Student: The target is a PemK/MazF family toxin from Synergistes jonesii: MSPGDVCFGYFLQEEGEFFDKRPFLVLIAEPERVFAAKITTSPIRAYWGVRLNAGKQALSDGALQKESFINLSRVQWVRRSDIIRKIGTLKEDIYQSVLEKYKGL

The starting binder is a nanobody: EVQLVESGGGLVQAGGSLRLSCAASGSTLSNSINRWYRQAPGKQRELVASILPGGLTLYVDSVKGRFTISRDNAENTLYLQMNSLKPEDTAVYYCWDRPMSEDGPDYWGQGTQVTVSS

Folding the sequences together gives this model.
């Protein structure tokens, strides 16, 4: 798993102490864990969110089933053991724009 | 209630070093965007450095390579290590905290004076 990968796995819910299975974007990769941003199908305010078109338009490999949104307000460390699978990888230009947006929040 | 308390400011000769601290209560800094700002007499407050959840950092060009922003999550404390200080770094330095929330407010410390003499 590398920065820019879109993965599916366990992601801690905002309100509680339980995990939900969902897609997320890897922002930082460490040997035992990744730092990731939640991906959802619900629209996010423009300040926090980045829209991803359905299909193959946003990914250099893989595809999204639905229009999706990266929620940069919802970030956390995810253990690599909690990653179920890789969905794909963001195209480089899209990933760099997301990373620069995150750094500039 | 969020409280931010800066310390570590003072008078130092050019070329010297200082480490600023910002102790936080009422907010978990590891879940926040944190920044140091500074304001010199007669100037607008300016960004110095930013650290985000996950540890990514950003610096303004005038301090790159000289200043390091960091955070101790166990102590809930934000730091600014300032090396190779110049008279131009003289300012009041402010700690800033913005919890990662779509509508949450930001919070400011009261500032700590840094004076760099030639």
């Amino acid at each position: 798993m590398s920065p820019g990968d879109v993965c599916f796995g366990y992601f801690l819910q905002e309100e509680g102490e339980f995990f939900d299975k969902r897609p997320f974007l890897v922002l930082i990769a460490e040997p035992e864990r990744v730092f990731a941003a939640k991906i959802t199908t619900s629209p996010i305010r423009a300040y926090w969110g980045v829209r991803l078109n359905a299909g193959k338009q946003a990914l250099s490999d893989g595809a999204l089933q639905k229009e999706s949104f990266i929620n940069l307000s919802r970030v956390q460390w995810v253990r690599r053991s909690d990653i179920i699978r890789k969905i794909g990888t963001l195209k480089e230009d899209i990933y760099q724009s997301v990373l620069e947006k995150y750094k500039g929040l | 209630e969020v409280q931010l308390v800066e310390s570590g400011g003072g008078l130092v000769q050019a070329g010297g070093s200082l480490r600023l601290s910002c102790a936080a209560s009422g907010s978990t800094l590891s879940n926040s965007i944190n920044r140091w700002y500074r304001q010199a007499p007669g100037k607008q407050r300016e960004l110095v450095a930013s650290i985000l959840p996950g540890g990514l950092t950003l610096y303004v060009d005038s301090v790159k390579g000289r200043f390091t922003i960091s955070r101790d999550n166990a102590e809930n404390t934000l730091y600014l290590q300032m090396n190779s200080l110049k008279p131009e770094d003289t300012a009041v330095y402010y700690c800033w905290d913005r919890p990662m929330s779509e509508d949450g407010p930001d919070y400011w410390g009261q500032g700590t004076q840094v004076t760099v003499s030639s």

With each chain numbered sequentially, how does it sit?

Tutor: Binder CDR2 covers the target's helix residues Y102 and K103, reaching strand residues I28 and V75. CDR1 meets the target's terminal L105, while CDR3 lies against its loop residues R45, Y47, W48 and S73. All structures and binding effects here are computed predictions, not laboratory measurements.

Student: The first round's replacements are L52→H/P53→L. Binder L52 packs against target Y102 and K103; P53 touches V75 and hydrogen-bonds to Y102 through its backbone.

Tutor: The pair is predicted to weaken binding, so the start remains the incumbent, the best design so far. No reliable pose emerges to explain why.

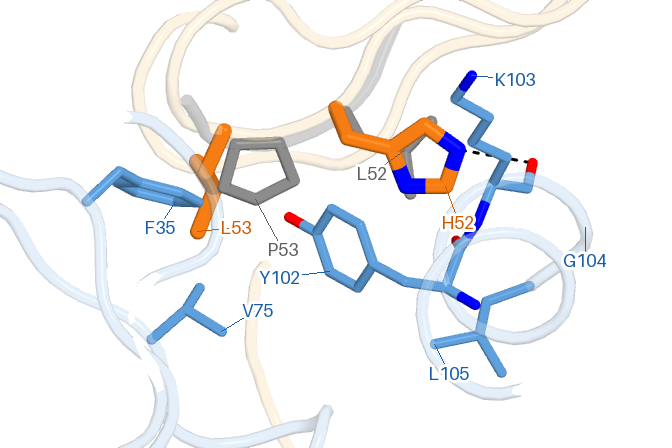
L52→H/P53→L near target V75, Y102 and K103, with old side chains gray, new ones orange and target residues blue. The close-ups each come from a single predicted structure, whose polar contacts are dashed; the description keeps to bonds found in a majority of the models.

Student: What about M100→Y/D106→E in CDR3? M100 rests on target W48 and S73; D106 has no stable contact.

Tutor: This is predicted to bind better and becomes the incumbent. Y100 adds target V75, Y102 and L105 and hydrogen-bonds to the L72 backbone, while binder E102 gains a salt bridge to target R45. E106 makes no lasting contact, so the ring filling a hydrophobic hollow is the likelier cause.

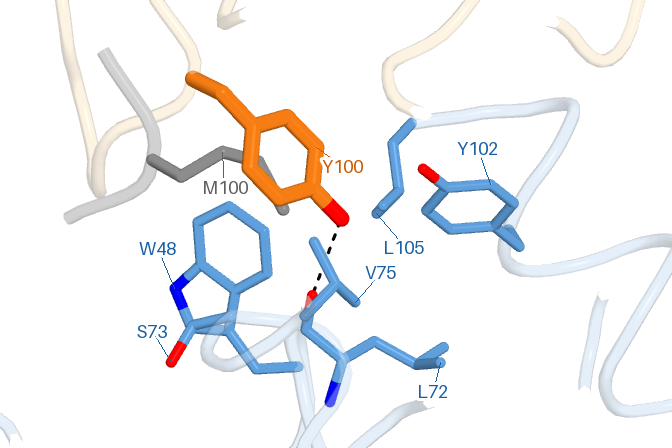
M100→Y among target W48, L72, Y102 and L105.

Student: Next is R35→V/G55→R. Binder R35 hydrogen-bonds to the target's L105 backbone, and G55 grazes I28.

Tutor: It is a far poorer predicted binder, with no convincing placement. Valine cannot supply that bond, and arginine may not fit where glycine sat.

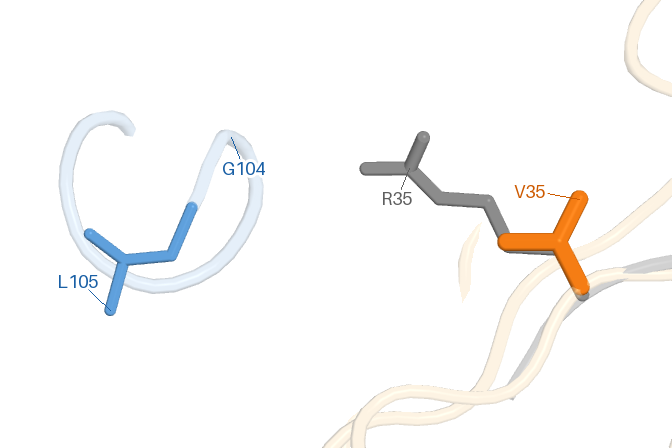
R35→V overlaid on the earlier pose, beside target G104 and L105.

Student: And L58→I/R98→Q/S101→T? L58 leans on target K103, R98 hydrogen-bonds to Y47, and S101 brushes W48.

Tutor: Together they are expected to hurt badly. The pose is uncertain, and the replacements cannot be judged separately.

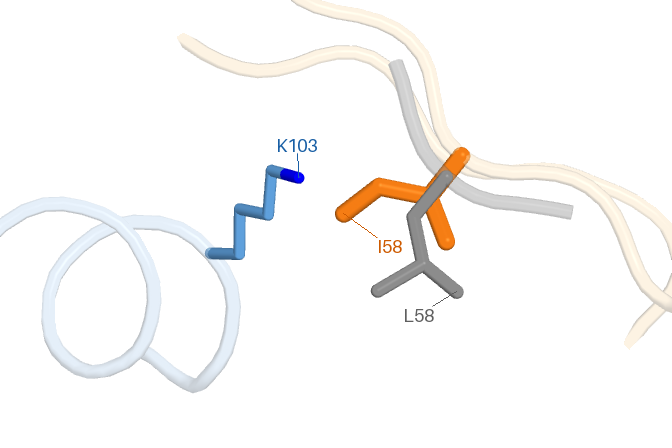
L58→I beside target K103.

Student: Then L52→F/L58→F, where both leucines touch target K103 and L52 also meets Y102?

Tutor: That is predicted to strengthen binding and is carried forward. F52 additionally reaches target L105, and F58 reaches Y102. Broad rings plausibly cover the helix's tyrosine and lysine stem more fully.

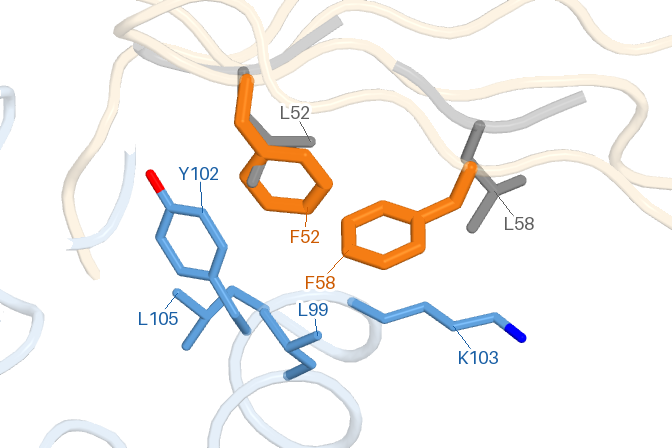
L52→F/L58→F against target L99, Y102, K103 and L105.

Student: How about R98→K/D103→F? R98 now hydrogen-bonds to target Y47 and the L105 backbone. Binder D103, originally paired with target R45, has no steady partner.

Tutor: It is a better predicted binder and the new incumbent. Yet K98 only skims target Y47, and F103 hardly meets R45, so the contacts leave the gain unexplained.

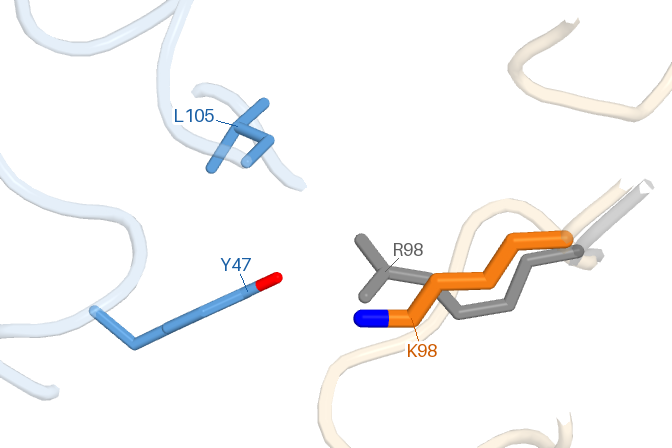
R98→K near target Y47 and L105.

Student: Now F52→W/G55→Y/S101→G. F52 covers target Y102, K103 and L105; G55 lightly touches I28, and S101 grazes Y47 and W48.

Tutor: This is predicted to bind much worse, without a dependable pose. Added bulk may crowd CDR2, or the new glycine may loosen CDR3.

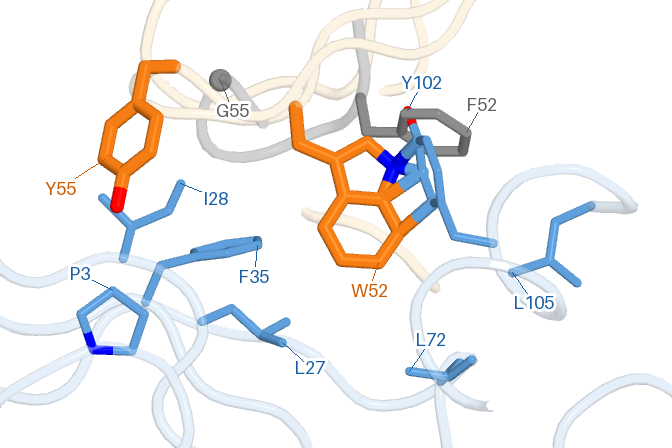
F52→W/G55→Y near target I28, F35, Y102 and L105.

Student: What of F52→K/Y100→M? F52 has those same partners, while Y100 packs against target W48, V75, Y102 and L105 and bonds to the L72 backbone.

Tutor: They are predicted to weaken binding sharply, and the pose shifts. K52 keeps its neighbors and adds a hydrogen bond to the target's K103 backbone, but M100 touches only W48 and S73. Emptying the hollow probably costs more than that bond repays.

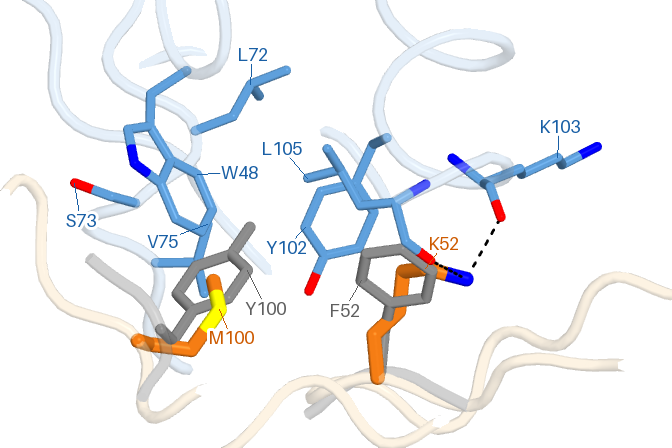
F52→K/Y100→M near target W48, Y102 and K103, with the old binder overlaid on the new pose.

Student: Next, G54→A/S101→T. G54 just skirts target I28, F35 and W77; S101 brushes Y47 and W48.

Tutor: The result is a much poorer predicted binder. A54 packs against target F35 and W77, and T101 remains peripheral. Despite the added contact, this turn may need glycine's small size or backbone freedom.

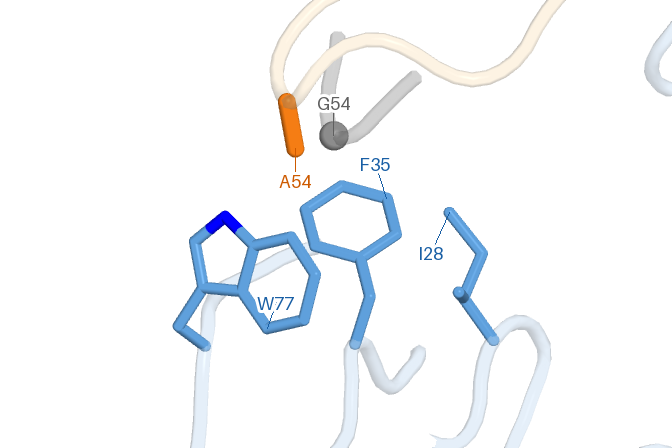
G54→A facing target I28, F35 and W77.

Student: And F58→Y/Y100→P? F58 lies over target L99, Y102 and K103, and Y100 occupies the hollow beside W48.

Tutor: These are expected to hurt greatly, and no trustworthy pose appears. Proline removes the ring and constrains the loop, making it the likelier culprit.

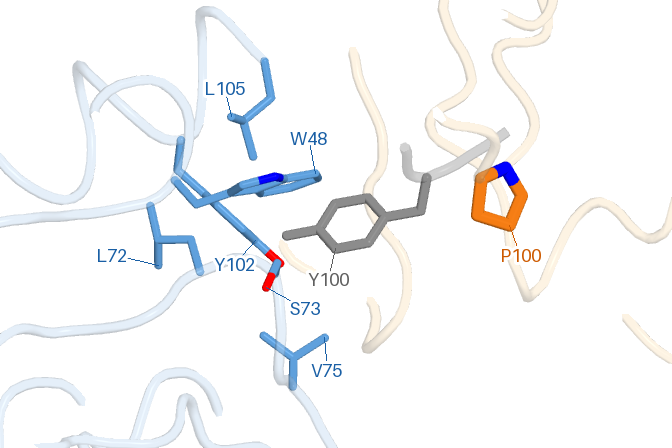
Y100→P overlaid on the earlier pose, among target W48, L72 and Y102.

Student: What about R35→N/E102→R? R35 bonds to the target's K103 and L105 backbones. Binder E102 pairs with target R45 and rests on Y47 and W48.

Tutor: Binding is predicted to weaken severely, with the placement unresolved. Asparagine may fall short of those backbones, and arginine would face another positive charge.

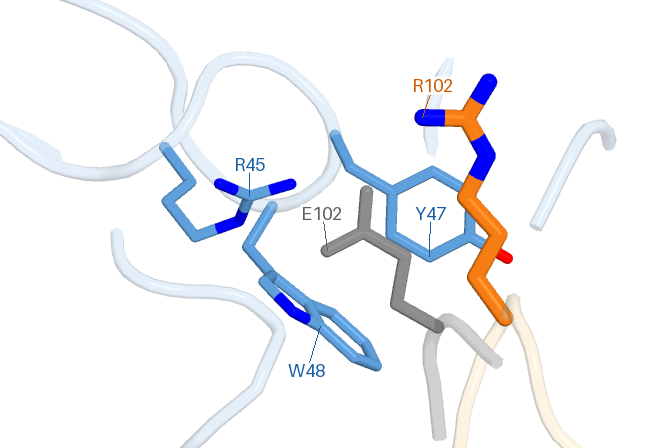
E102→R overlaid on the earlier pose, near target R45, Y47 and W48.

Student: Then F52→I/E102→I, changing the ring over the target helix and the partner of target R45?

Tutor: That is predicted to bind far worse, with no settled pose. Isoleucine cannot form the salt bridge, and its branched shape may suit the helix poorly.

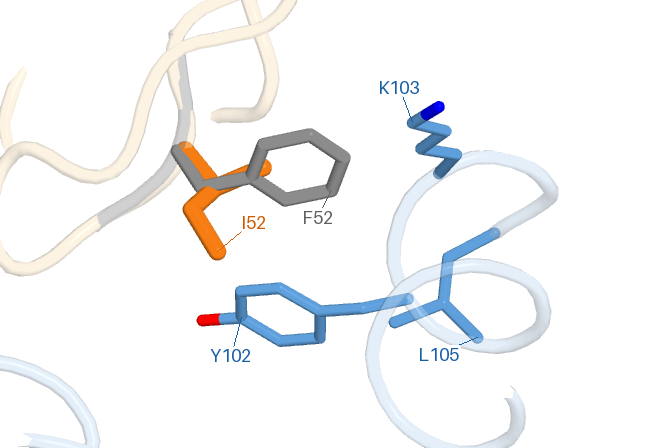
F52→I overlaid on the earlier pose, against target Y102, K103 and L105.

Student: Now F52→W/F58→D/S101→Y. Both phenylalanines cover target Y102 and K103, while S101 sits at the edge of Y47 and W48.

Tutor: It is a poorer predicted binder. W52 hydrogen-bonds to the target's Y102 backbone, D58 forms a salt bridge with K103, and Y101 grazes W48. However, binder R35 loses its backbone bonds, and positions 33 and 52 leave target L105. The new polar contacts apparently cannot compensate.

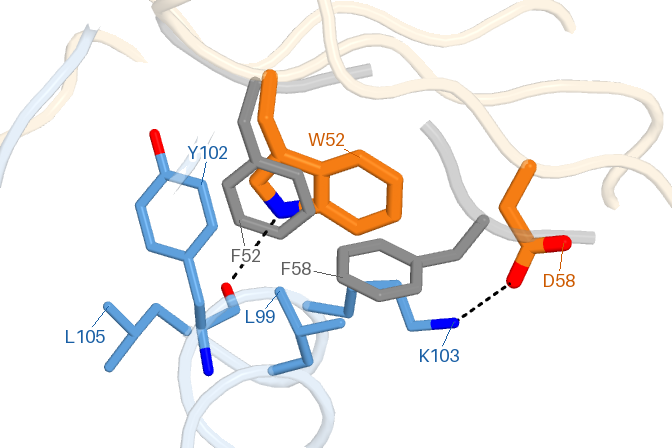
F52→W/F58→D near target L99, Y102, K103 and L105.

Student: How about I33→T/F52→H/P53→L? I33 and F52 touch target L105, F52 also covers the helix, and P53 now only grazes F35 and Y102.

Tutor: This is predicted to strengthen binding and becomes the incumbent. T33 hydrogen-bonds to the target's L105 backbone as binder R35 lets go of it. H52 bonds to the target's Y102 backbone, and L53 packs against F35 and V75 while its backbone bonds to Y102. H52 and L53 were expected to hurt in round one, so their value seems to depend on T33 or the intervening replacements.

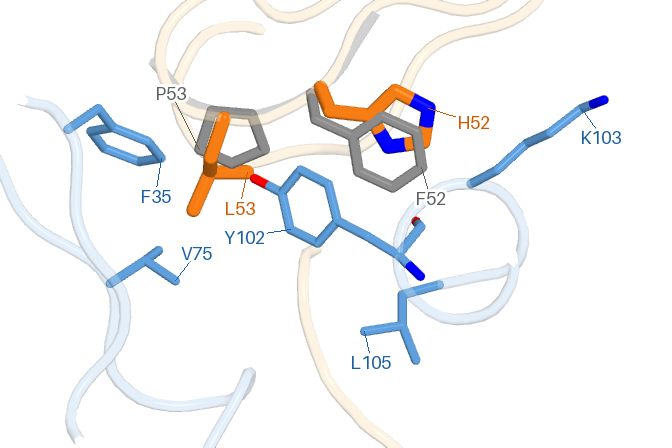
F52→H/P53→L among target F35, V75, Y102 and K103.

Student: Next comes L53→D/G54→Q/E102→D. L53 covers target F35 and V75, G54 skirts I28, F35 and W77, and E102 pairs with R45.

Tutor: They are expected to hurt considerably, leaving no credible pose. Charge against a hydrophobic patch, a crowded turn or a shorter acid could each be responsible.

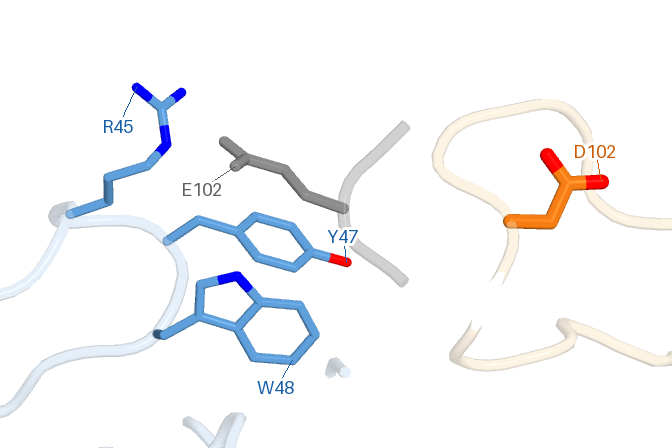
E102→D overlaid on the earlier pose, near target R45, Y47 and W48.

Student: And T28→I/S101→T? T28 has no regular contact, and S101 brushes target Y47 and W48.

Tutor: Predicted binding is essentially unchanged, as are those contacts, and the incumbent stays. T101 looks tolerated, which suggests its companion replacements caused the losses in rounds four and nine.

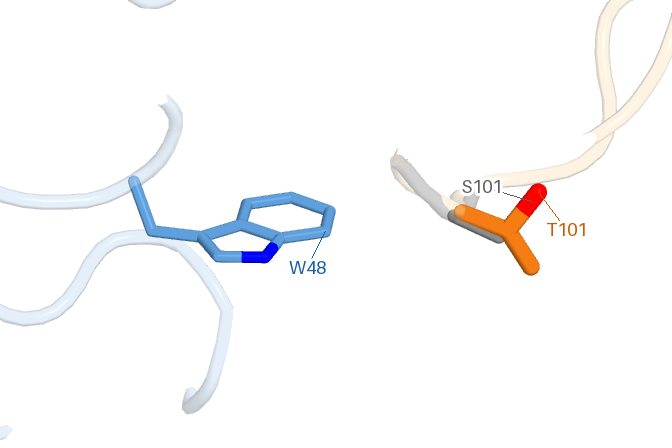
S101→T beside target W48.

Student: What of L53→I/Y100→F? L53 rests on target F35 and V75; Y100 packs against W48, Y102 and L105 and bonds to the L72 backbone.

Tutor: The pair is predicted to bind worse. I53 keeps its backbone bond but loses the packing; F100 keeps its packing and adds target S73, but lacks the hydroxyl for L72. Either loss could matter.

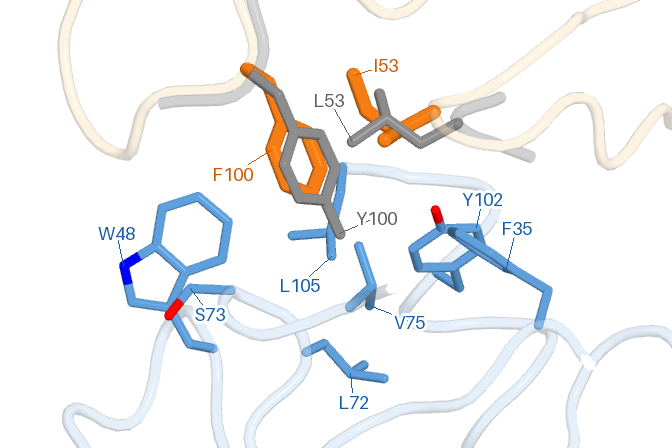
L53→I/Y100→F near target F35, W48, L72 and V75.

Student: Which design is best overall?

Tutor: The incumbent from round fourteen, carrying I33→T/L52→H/P53→L/L58→F/R98→K/M100→Y/D103→F/D106→E. It has a confidently modelled interface and is predicted to bind far better than the start: EVQLVESGGGLVQAGGSLRLSCAASGSTLSNSTNRWYRQAPGKQRELVASIHLGGLTFYVDSVKGRFTISRDNAENTLYLQMNSLKPEDTAVYYCWDKPYSEFGPEYWGQGTQVTVSS

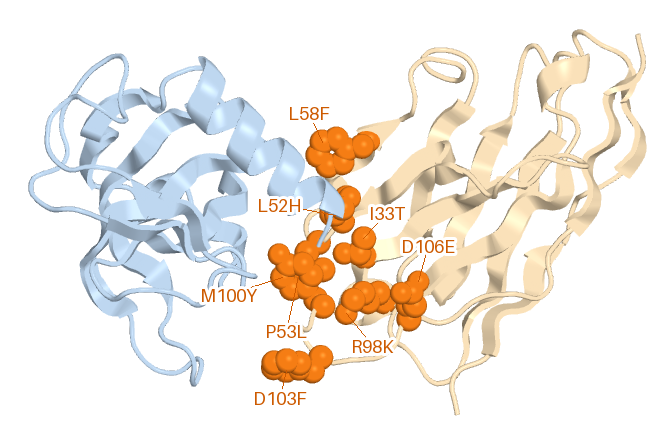
The final complex, with the target pale blue, the binder pale orange and side chains differing from the start as orange spheres.

Student: So what does this target want?

Tutor: The predictions favor tyrosine at binder position 100, filling the hollow between target W48, Y102 and L105 and bonding to the L72 backbone, and glutamate at 102, facing target R45. Over the target helix they favor binder F58, L56 and a modest ring at 52, with histidine succeeding alongside T33 and L53. In that setting, leucine at 53 suits target F35 and V75, while binder T33 and R35 hydrogen-bond to the target's terminal backbone.

They disfavor designs that replace the glycines at binder 54 and 55, shorten R35, remove the ring at 100 or alter E102, though these changes always came with others. Nor is an extra salt bridge or hydrogen bond expected to help when it comes at the cost of packing over the helix or in the hollow.